# Mutating a helical minibinder against a DUF3127 protein

An exposed phenylalanine sits on a strand of the target, a DUF3127 domain-containing protein from Bacteroidota. Around it lie a tryptophan, polar side chains and several arginines and lysines, and against this surface rests a 94-residue minibinder with three helices. All structures and effects on binding described here are computed, not measured.

Target sequence: MAFELTGKLIVKEDTVKISDRFQKREFVIDVPNEKNPEWNDTIKFQITQDRVDLIEPFNIGEDVKVAFNIRGKKWERDGRVNYFTNLEAWKIDKAGGGAGNAPSGAPMPDQLEELPPEEGGDDFPF

Starting binder: SEEALREVFSVMQDLWSTRRALLDFIAEDIDDVREARELIRAFMRYMRRSIRAALARVRGDEGAEEYRELLEDFYEDMEEELREFLREFEEEHQ

Structure prediction before any mutation:
């Protein structure tokens, strides 16, 4: 299942070469909280192998859309417990304004203007 | 200290996530047993270097001996899983 987050690129770590064929890289995005901008989340991602170059075209301060997998594991030994969680990115695009879409050469078709006419029409109150 | 503990968990997280990605890469893209063995050995060197660096950063902390023991246990578990993966890989690829 694919997950996506959009945020401002704030950290690009250097590539770490583990061997001639295997390397890793980390980057961090700042994800604004829609309800309270002071409660931003700073989210770190890992990219590995030949994907380490995915972040190269993006500059610090740009908004990016990151597609990623979530991976996790419980590590337990002799009563000691640790939960590992990792976000592994596999696609990075430039984020679009307003609508959260990338402003690629294929803009959102008819976008936003076909919104449900209103929140007023639906029968919210139960 | 809280700072020292963060250093220790940070290196554990990094090593775990990186190992996971390495094993996926080997399983998906490597057919040569010698290459798989070499990749795993390279990662084991990376892991030892990373642990030594973390222990150096927390050496002055009151908990330093406990952190060393924790990271040694972690290394042993990581190494055991790597050796098991390699054994199974070798059987599959002769």

Binder helix 1 runs across the target's strands, past that phenylalanine, F84. Helix 2 reaches target V16, I18 and R21, while helix 3 meets target W75 and R77. Each design is made from, and compared with, the parent sequence, meaning the best binder so far.

## A27S

Binder A27, in helix 1, has no lasting contact with the target. With serine there, predicted binding is essentially unchanged. The added hydroxyl finds no steady target partner either, and the starting binder remains the parent sequence.

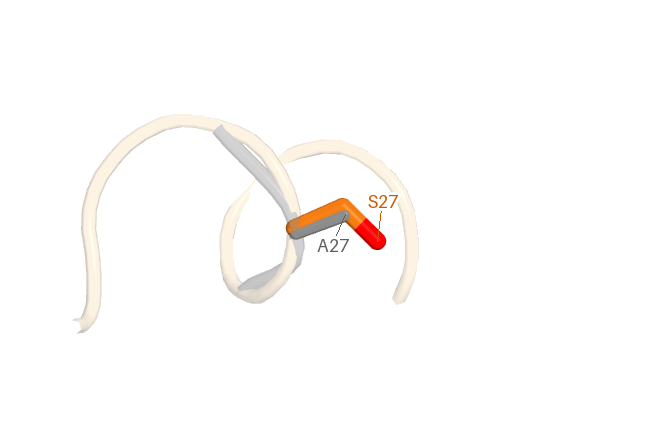
A27S, with no target residue near enough to draw; close-ups show the old side chain in gray, the new one in orange and target residues in blue. Throughout, dashed lines are the polar contacts of just the one model drawn; the text counts only contacts that most of the models share.

## Q13S

In helix 1, Q13 lies against target F84 and hydrogen-bonds to the backbone of target T85. The serine design ranks about level with the parent sequence. S13 still touches F84 but loses the hydrogen bond, which suggests that glutamine's bond is dispensable or offset by small adjustments nearby.

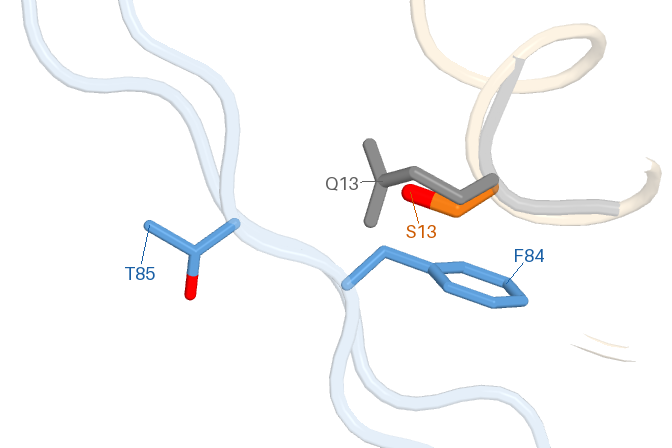
Q13S beside target F84 and T85.

## Q13W and S17D

This design puts tryptophan in place of Q13, beside target F84 and T85, and aspartate in place of S17, which hydrogen-bonds to target Q46 and touches target N86. The modelled interaction gets weaker. W13 rests on F84 and T85 without the hydrogen bond, and D17 bonds to Q46 through its backbone. Extra bulk or a partly buried charge may be responsible, but the mutations cannot be separated.

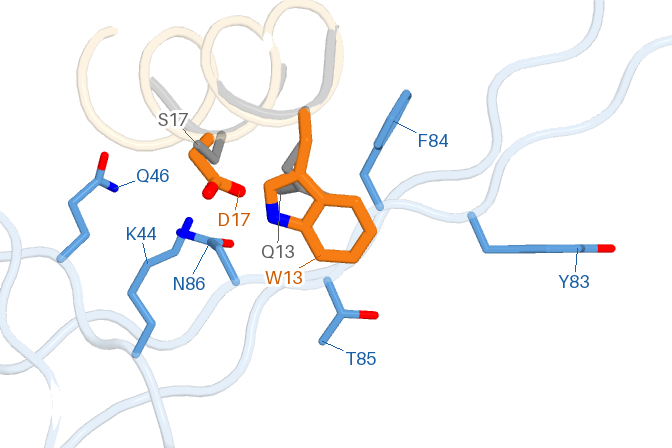
Q13W and S17D among target Q46, F84, T85 and N86.

## F9I and D73V

Binder F9, in helix 1, leans on target N82. D73, in helix 3, makes a salt bridge and a backbone hydrogen bond to target R77, close to the like charge of target D78. Replacing both leaves predicted binding about the same. I9 only grazes N82, V73 merely rests against R77, and binder E76 loses its bridge to R77, so these interactions appear to have some slack.

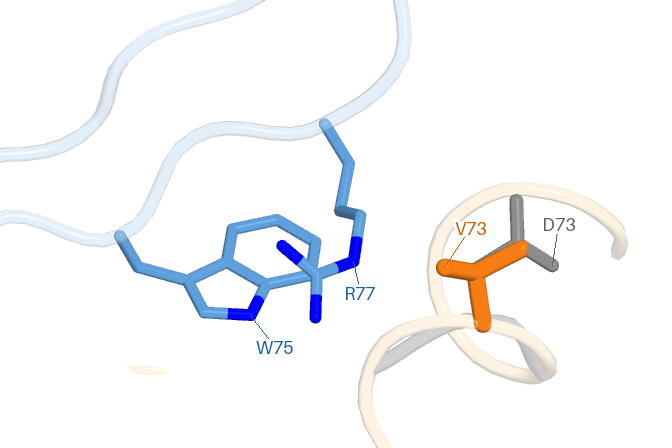
D73V with target W75 and R77.

## D14E

D14, in helix 1, pairs with target K24 while sitting near the acidic target E26. Lengthening it to glutamate makes no clear difference to the ranking. E14 keeps both the salt bridge and the like-charged neighbour, probably preserving the electrostatic balance.

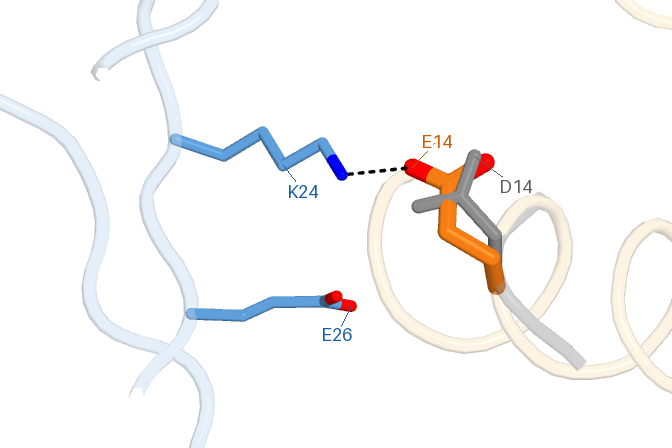
D14E next to target K24 and E26.

## F25N and E35D

The ring of F25, in helix 1, contacts target R21, F22 and Q49, and E35, in helix 2, forms a salt bridge with that arginine. Predicted binding is weaker with both mutated. D35 retains the bridge, whereas N25 reaches only Q49. Lost aromatic packing is the likelier cause, though neither mutation is tested alone.

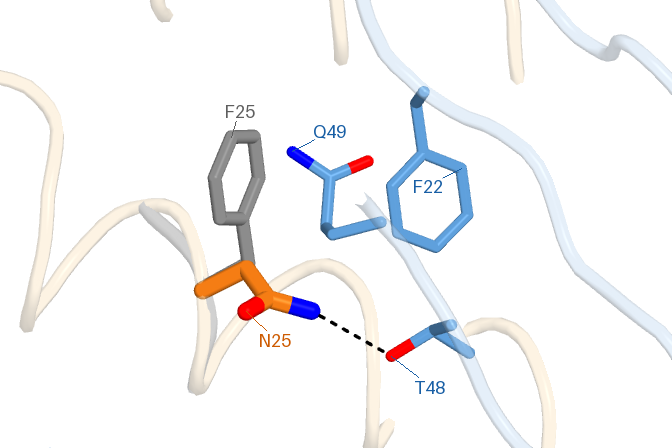
F25N with target F22, T48 and Q49.

## Q13T and D73E

Threonine replaces Q13, the partner of target F84 and T85, and glutamate replaces D73 at target R77. The modelled interaction holds steady. T13 only brushes its neighbours, and E73 keeps the salt bridge while binder E76 loses its own. Binder F9 now reaches F84, perhaps making up for the looser fit.

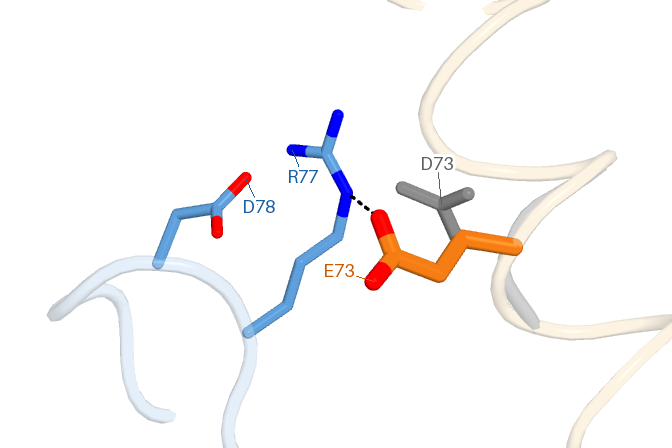
D73E near target R77 and D78.

## A54M and A56E

Neither of these helix 2 alanines touches the target consistently. The design ranks much like the parent sequence, and the new side chains also stay clear of the interface. Elsewhere, binder D14 switches from target K24 to K44, and binder T18 from target Q46 to K24, so these polar partners seem interchangeable.

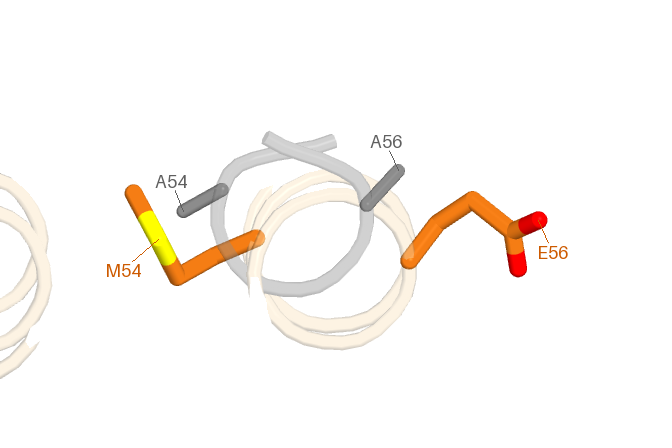
A54M and A56E, with no target residue close enough to show.

## L22F and Y46S

Binder L22, in helix 1, meets target F22, and binder Y46, in helix 2, covers target V16 and I18. The double mutant ranks lower. The new phenylalanine still meets target F22, but S46 scarcely reaches I18. Uncovering that hydrophobic patch is a plausible cost, although the larger residue at position 22 may contribute.

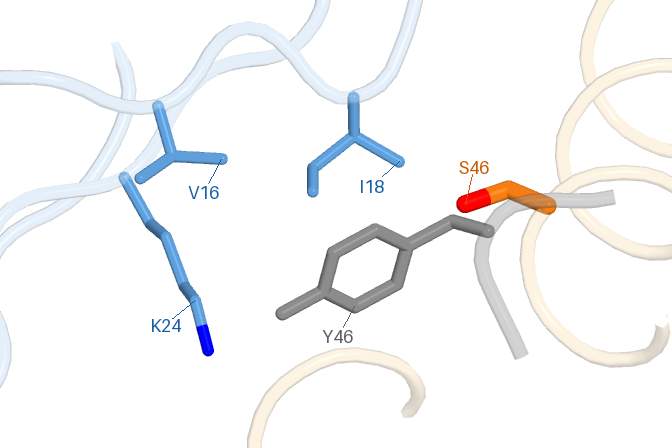
Y46S opposite target V16, I18 and K24.

## E76R

This mutation reverses the charge of E76, a helix 3 residue bridged to target R77. Predicted binding stays about where it was. R76 gives up the bridge and lies against target F124. Binder D73 and D77 still pair with R77, which may make another acid redundant.

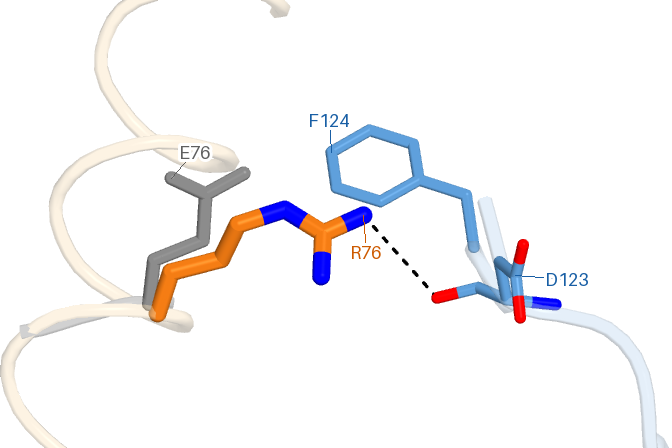
E76R alongside target D123 and F124.

## D73Q

Glutamine removes the charge with which D73 attracts target R77 and repels target D78. The ranking shows no real change. Q73 stays against R77 and hydrogen-bonds to D78, so the lost attraction may be balanced by a friendlier contact with the acid.

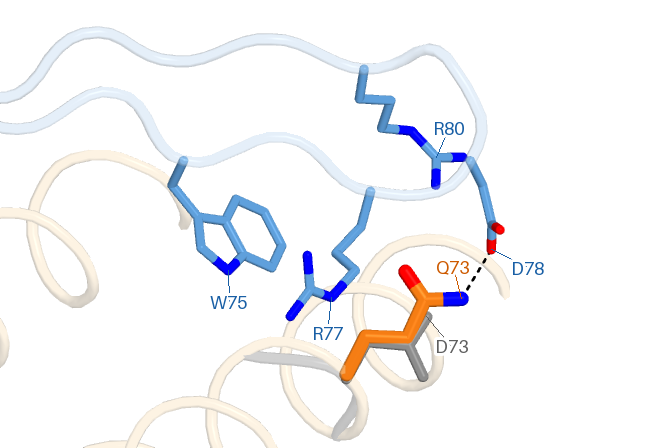
D73Q among target W75, R77, D78 and R80.

## D73N

Asparagine is a neutral match in size for D73, the salt-bridge partner of target R77. The modelled interaction is about as strong as before. N73 keeps the packing and backbone bond to R77, and a side-chain hydrogen bond apparently serves in place of the bridge.

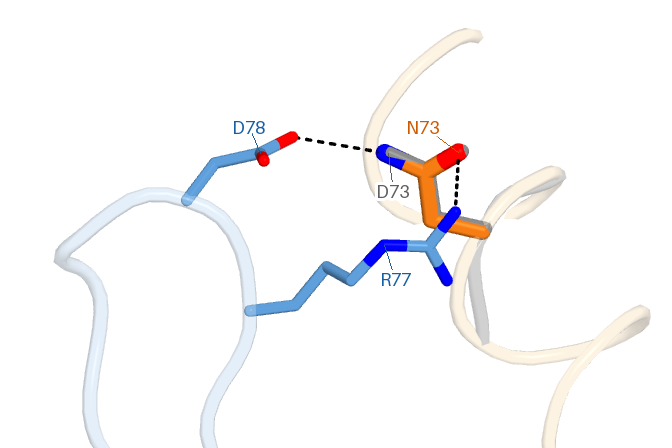
D73N beside target R77 and D78.

## Q13L and D14K

Adjacent helix 1 residues change together: Q13, which contacts target F84 and T85, and D14, which pairs with target K24. Predicted binding is weaker. L13 touches F84 but cannot make the side-chain bond to T85, and K14 hardly engages target K24 or E26. Since serine loses the T85 bond without penalty, suspicion falls on the charge reversal, though leucine is not cleared.

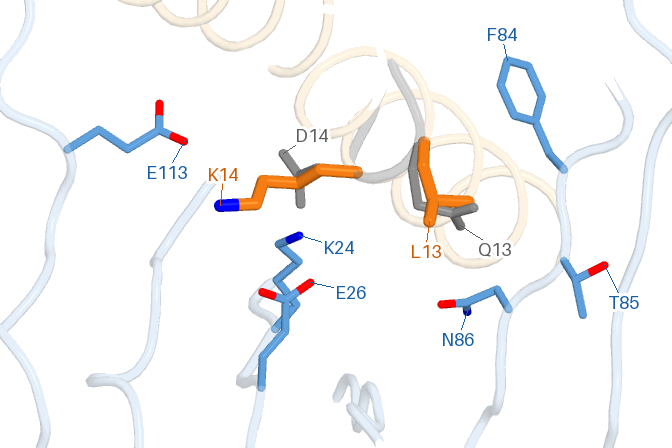
Q13L and D14K with target K24, E26, F84 and T85.

## D14L and L22F

Leucine replaces the acid facing target K24, and phenylalanine replaces the leucine against target F22. This design ranks below the parent sequence. L14 touches K24 without a salt bridge, binder F22 keeps the contact with target F22, and binder D24 loses its bridge to target R71. Removing the acid may matter, but L22F also appears in an earlier lower-ranked design, so the cause remains open.

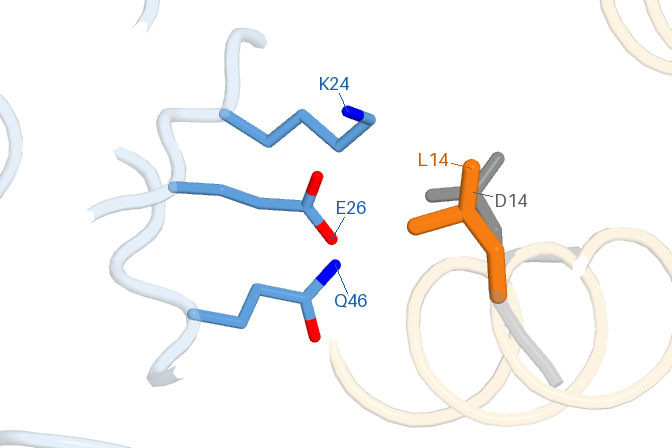
D14L near target K24, E26 and Q46.

## D73T

Here a small, branched polar residue takes the place of D73 and its bonds to target R77. Predicted binding is comparable. T73 keeps only the packing, and the bridge from binder E76 to R77 also disappears. Position 73 does not seem to need a charge.

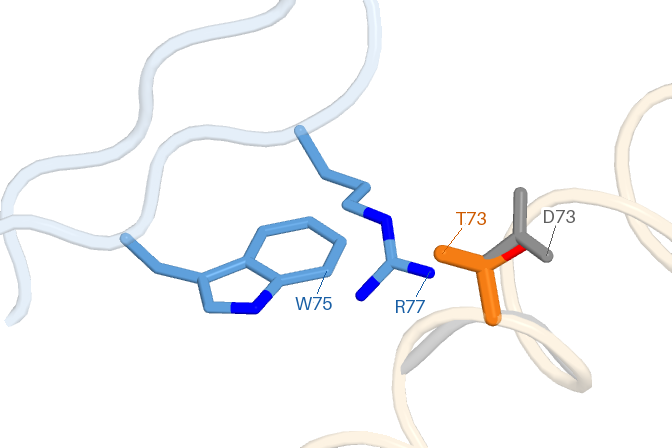
D73T next to target W75 and R77.

## L70I

L70, in helix 3, nestles against target W75 and R80. Its isomer isoleucine ranks about equally. I70 touches the same residues, suggesting that this spot accepts either branching pattern.

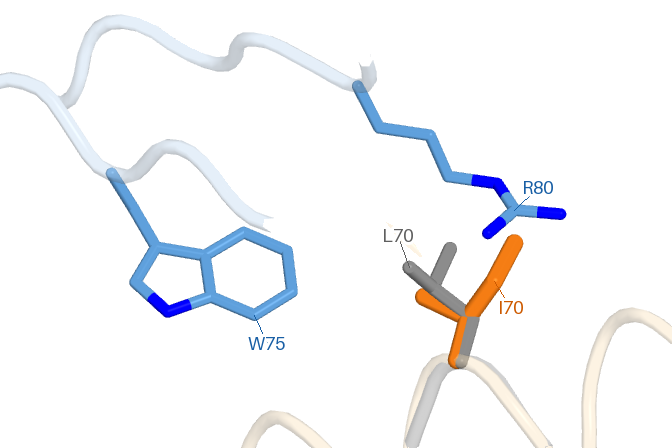
L70I with target W75 and R80.

## Q13N

Asparagine shortens Q13 by one carbon, keeping the amide that sits by target F84 and bonds to the backbone of target T85. The modelled interaction gets stronger, and this design becomes the parent sequence.

N13 preserves both contacts. Nearby, binder S17 bonds through its backbone to target Q46, binder D14 turns to target K44, and binder T18 bonds to target K24, but each of these shifts also occurs in designs with no gain. Among the replacements tried here, only asparagine keeps the T85 bond, and making it with a shorter, less flexible side chain may seat the helix better.

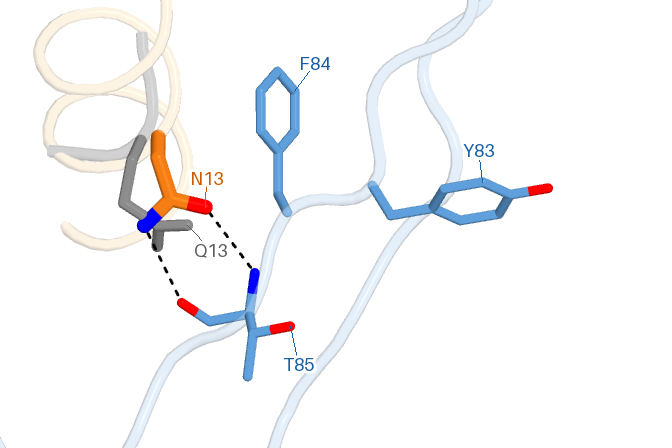
Q13N against target Y83, F84 and T85.

## F9E and S17G

With N13 carried forward, glutamate replaces F9, which rests on target N82. Glycine replaces S17, which touches target N86 and bonds through its backbone to target Q46. Predicted binding is much stronger, and both mutations are kept.

The binder shifts on the target. E9 hydrogen-bonds to N82, and the G17 backbone bonds to both Q46 and N86. Target N86 also gains a bond from the binder's N13 backbone and contact with binder W16. Glycine usually costs helix stability, but removing the side chain may let this helix settle closer to the strands, while glutamate offers N82 a polar partner. Neither mutation is isolated, so the credit belongs to the pair. The gain comes despite binder E66 losing a salt bridge to target R80 and binder D24 approaching the like charge of target E88.

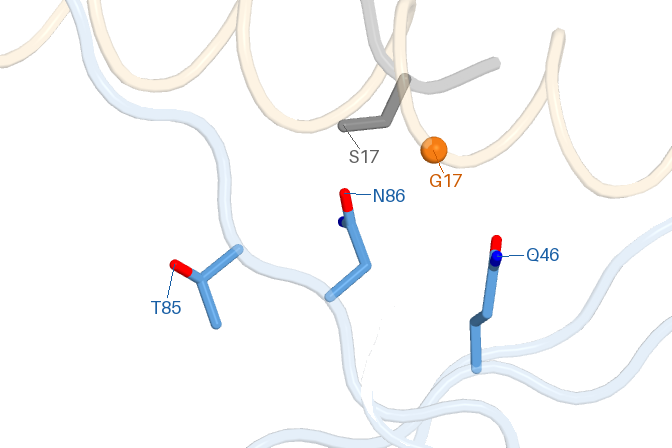
S17G facing target Q46, T85 and N86.

## The final design and what the target favors

The best design carries F9E, Q13N and S17G, and ranks far higher than the start.

Final binder: SEEALREVESVMNDLWGTRRALLDFIAEDIDDVREARELIRAFMRYMRRSIRAALARVRGDEGAEEYRELLEDFYEDMEEELREFLREFEEEHQ

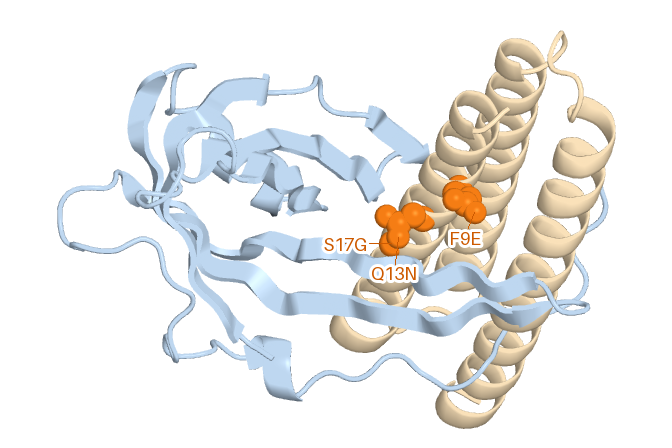
The final complex, with the target in pale blue, the binder in pale orange and the mutations F9E, Q13N and S17G marked by orange spheres.

The predictions favor a helix that hydrogen-bonds closely to target Q46, N82, T85 and N86, with asparagine at binder position 13 and the combination of glutamate at 9 and glycine at 17. Beside these, binder M12, W16 and F74 cover the aromatic patch formed by target W75 and F84, although no mutation tests them.

They also favor keeping an acid at binder position 14 near the target's lysines, leucine at 22, and aromatic rings at 25 and 46 over target F22, V16 and I18. The changes to avoid are shrinking those rings, removing that acid, enlarging residue 22, or combining a bulky residue at 13 with aspartate at 17, though each warning rests on paired mutations. Binder positions 70, 73 and 76 tolerate the substitutions tried, but none of those clearly improves predicted binding.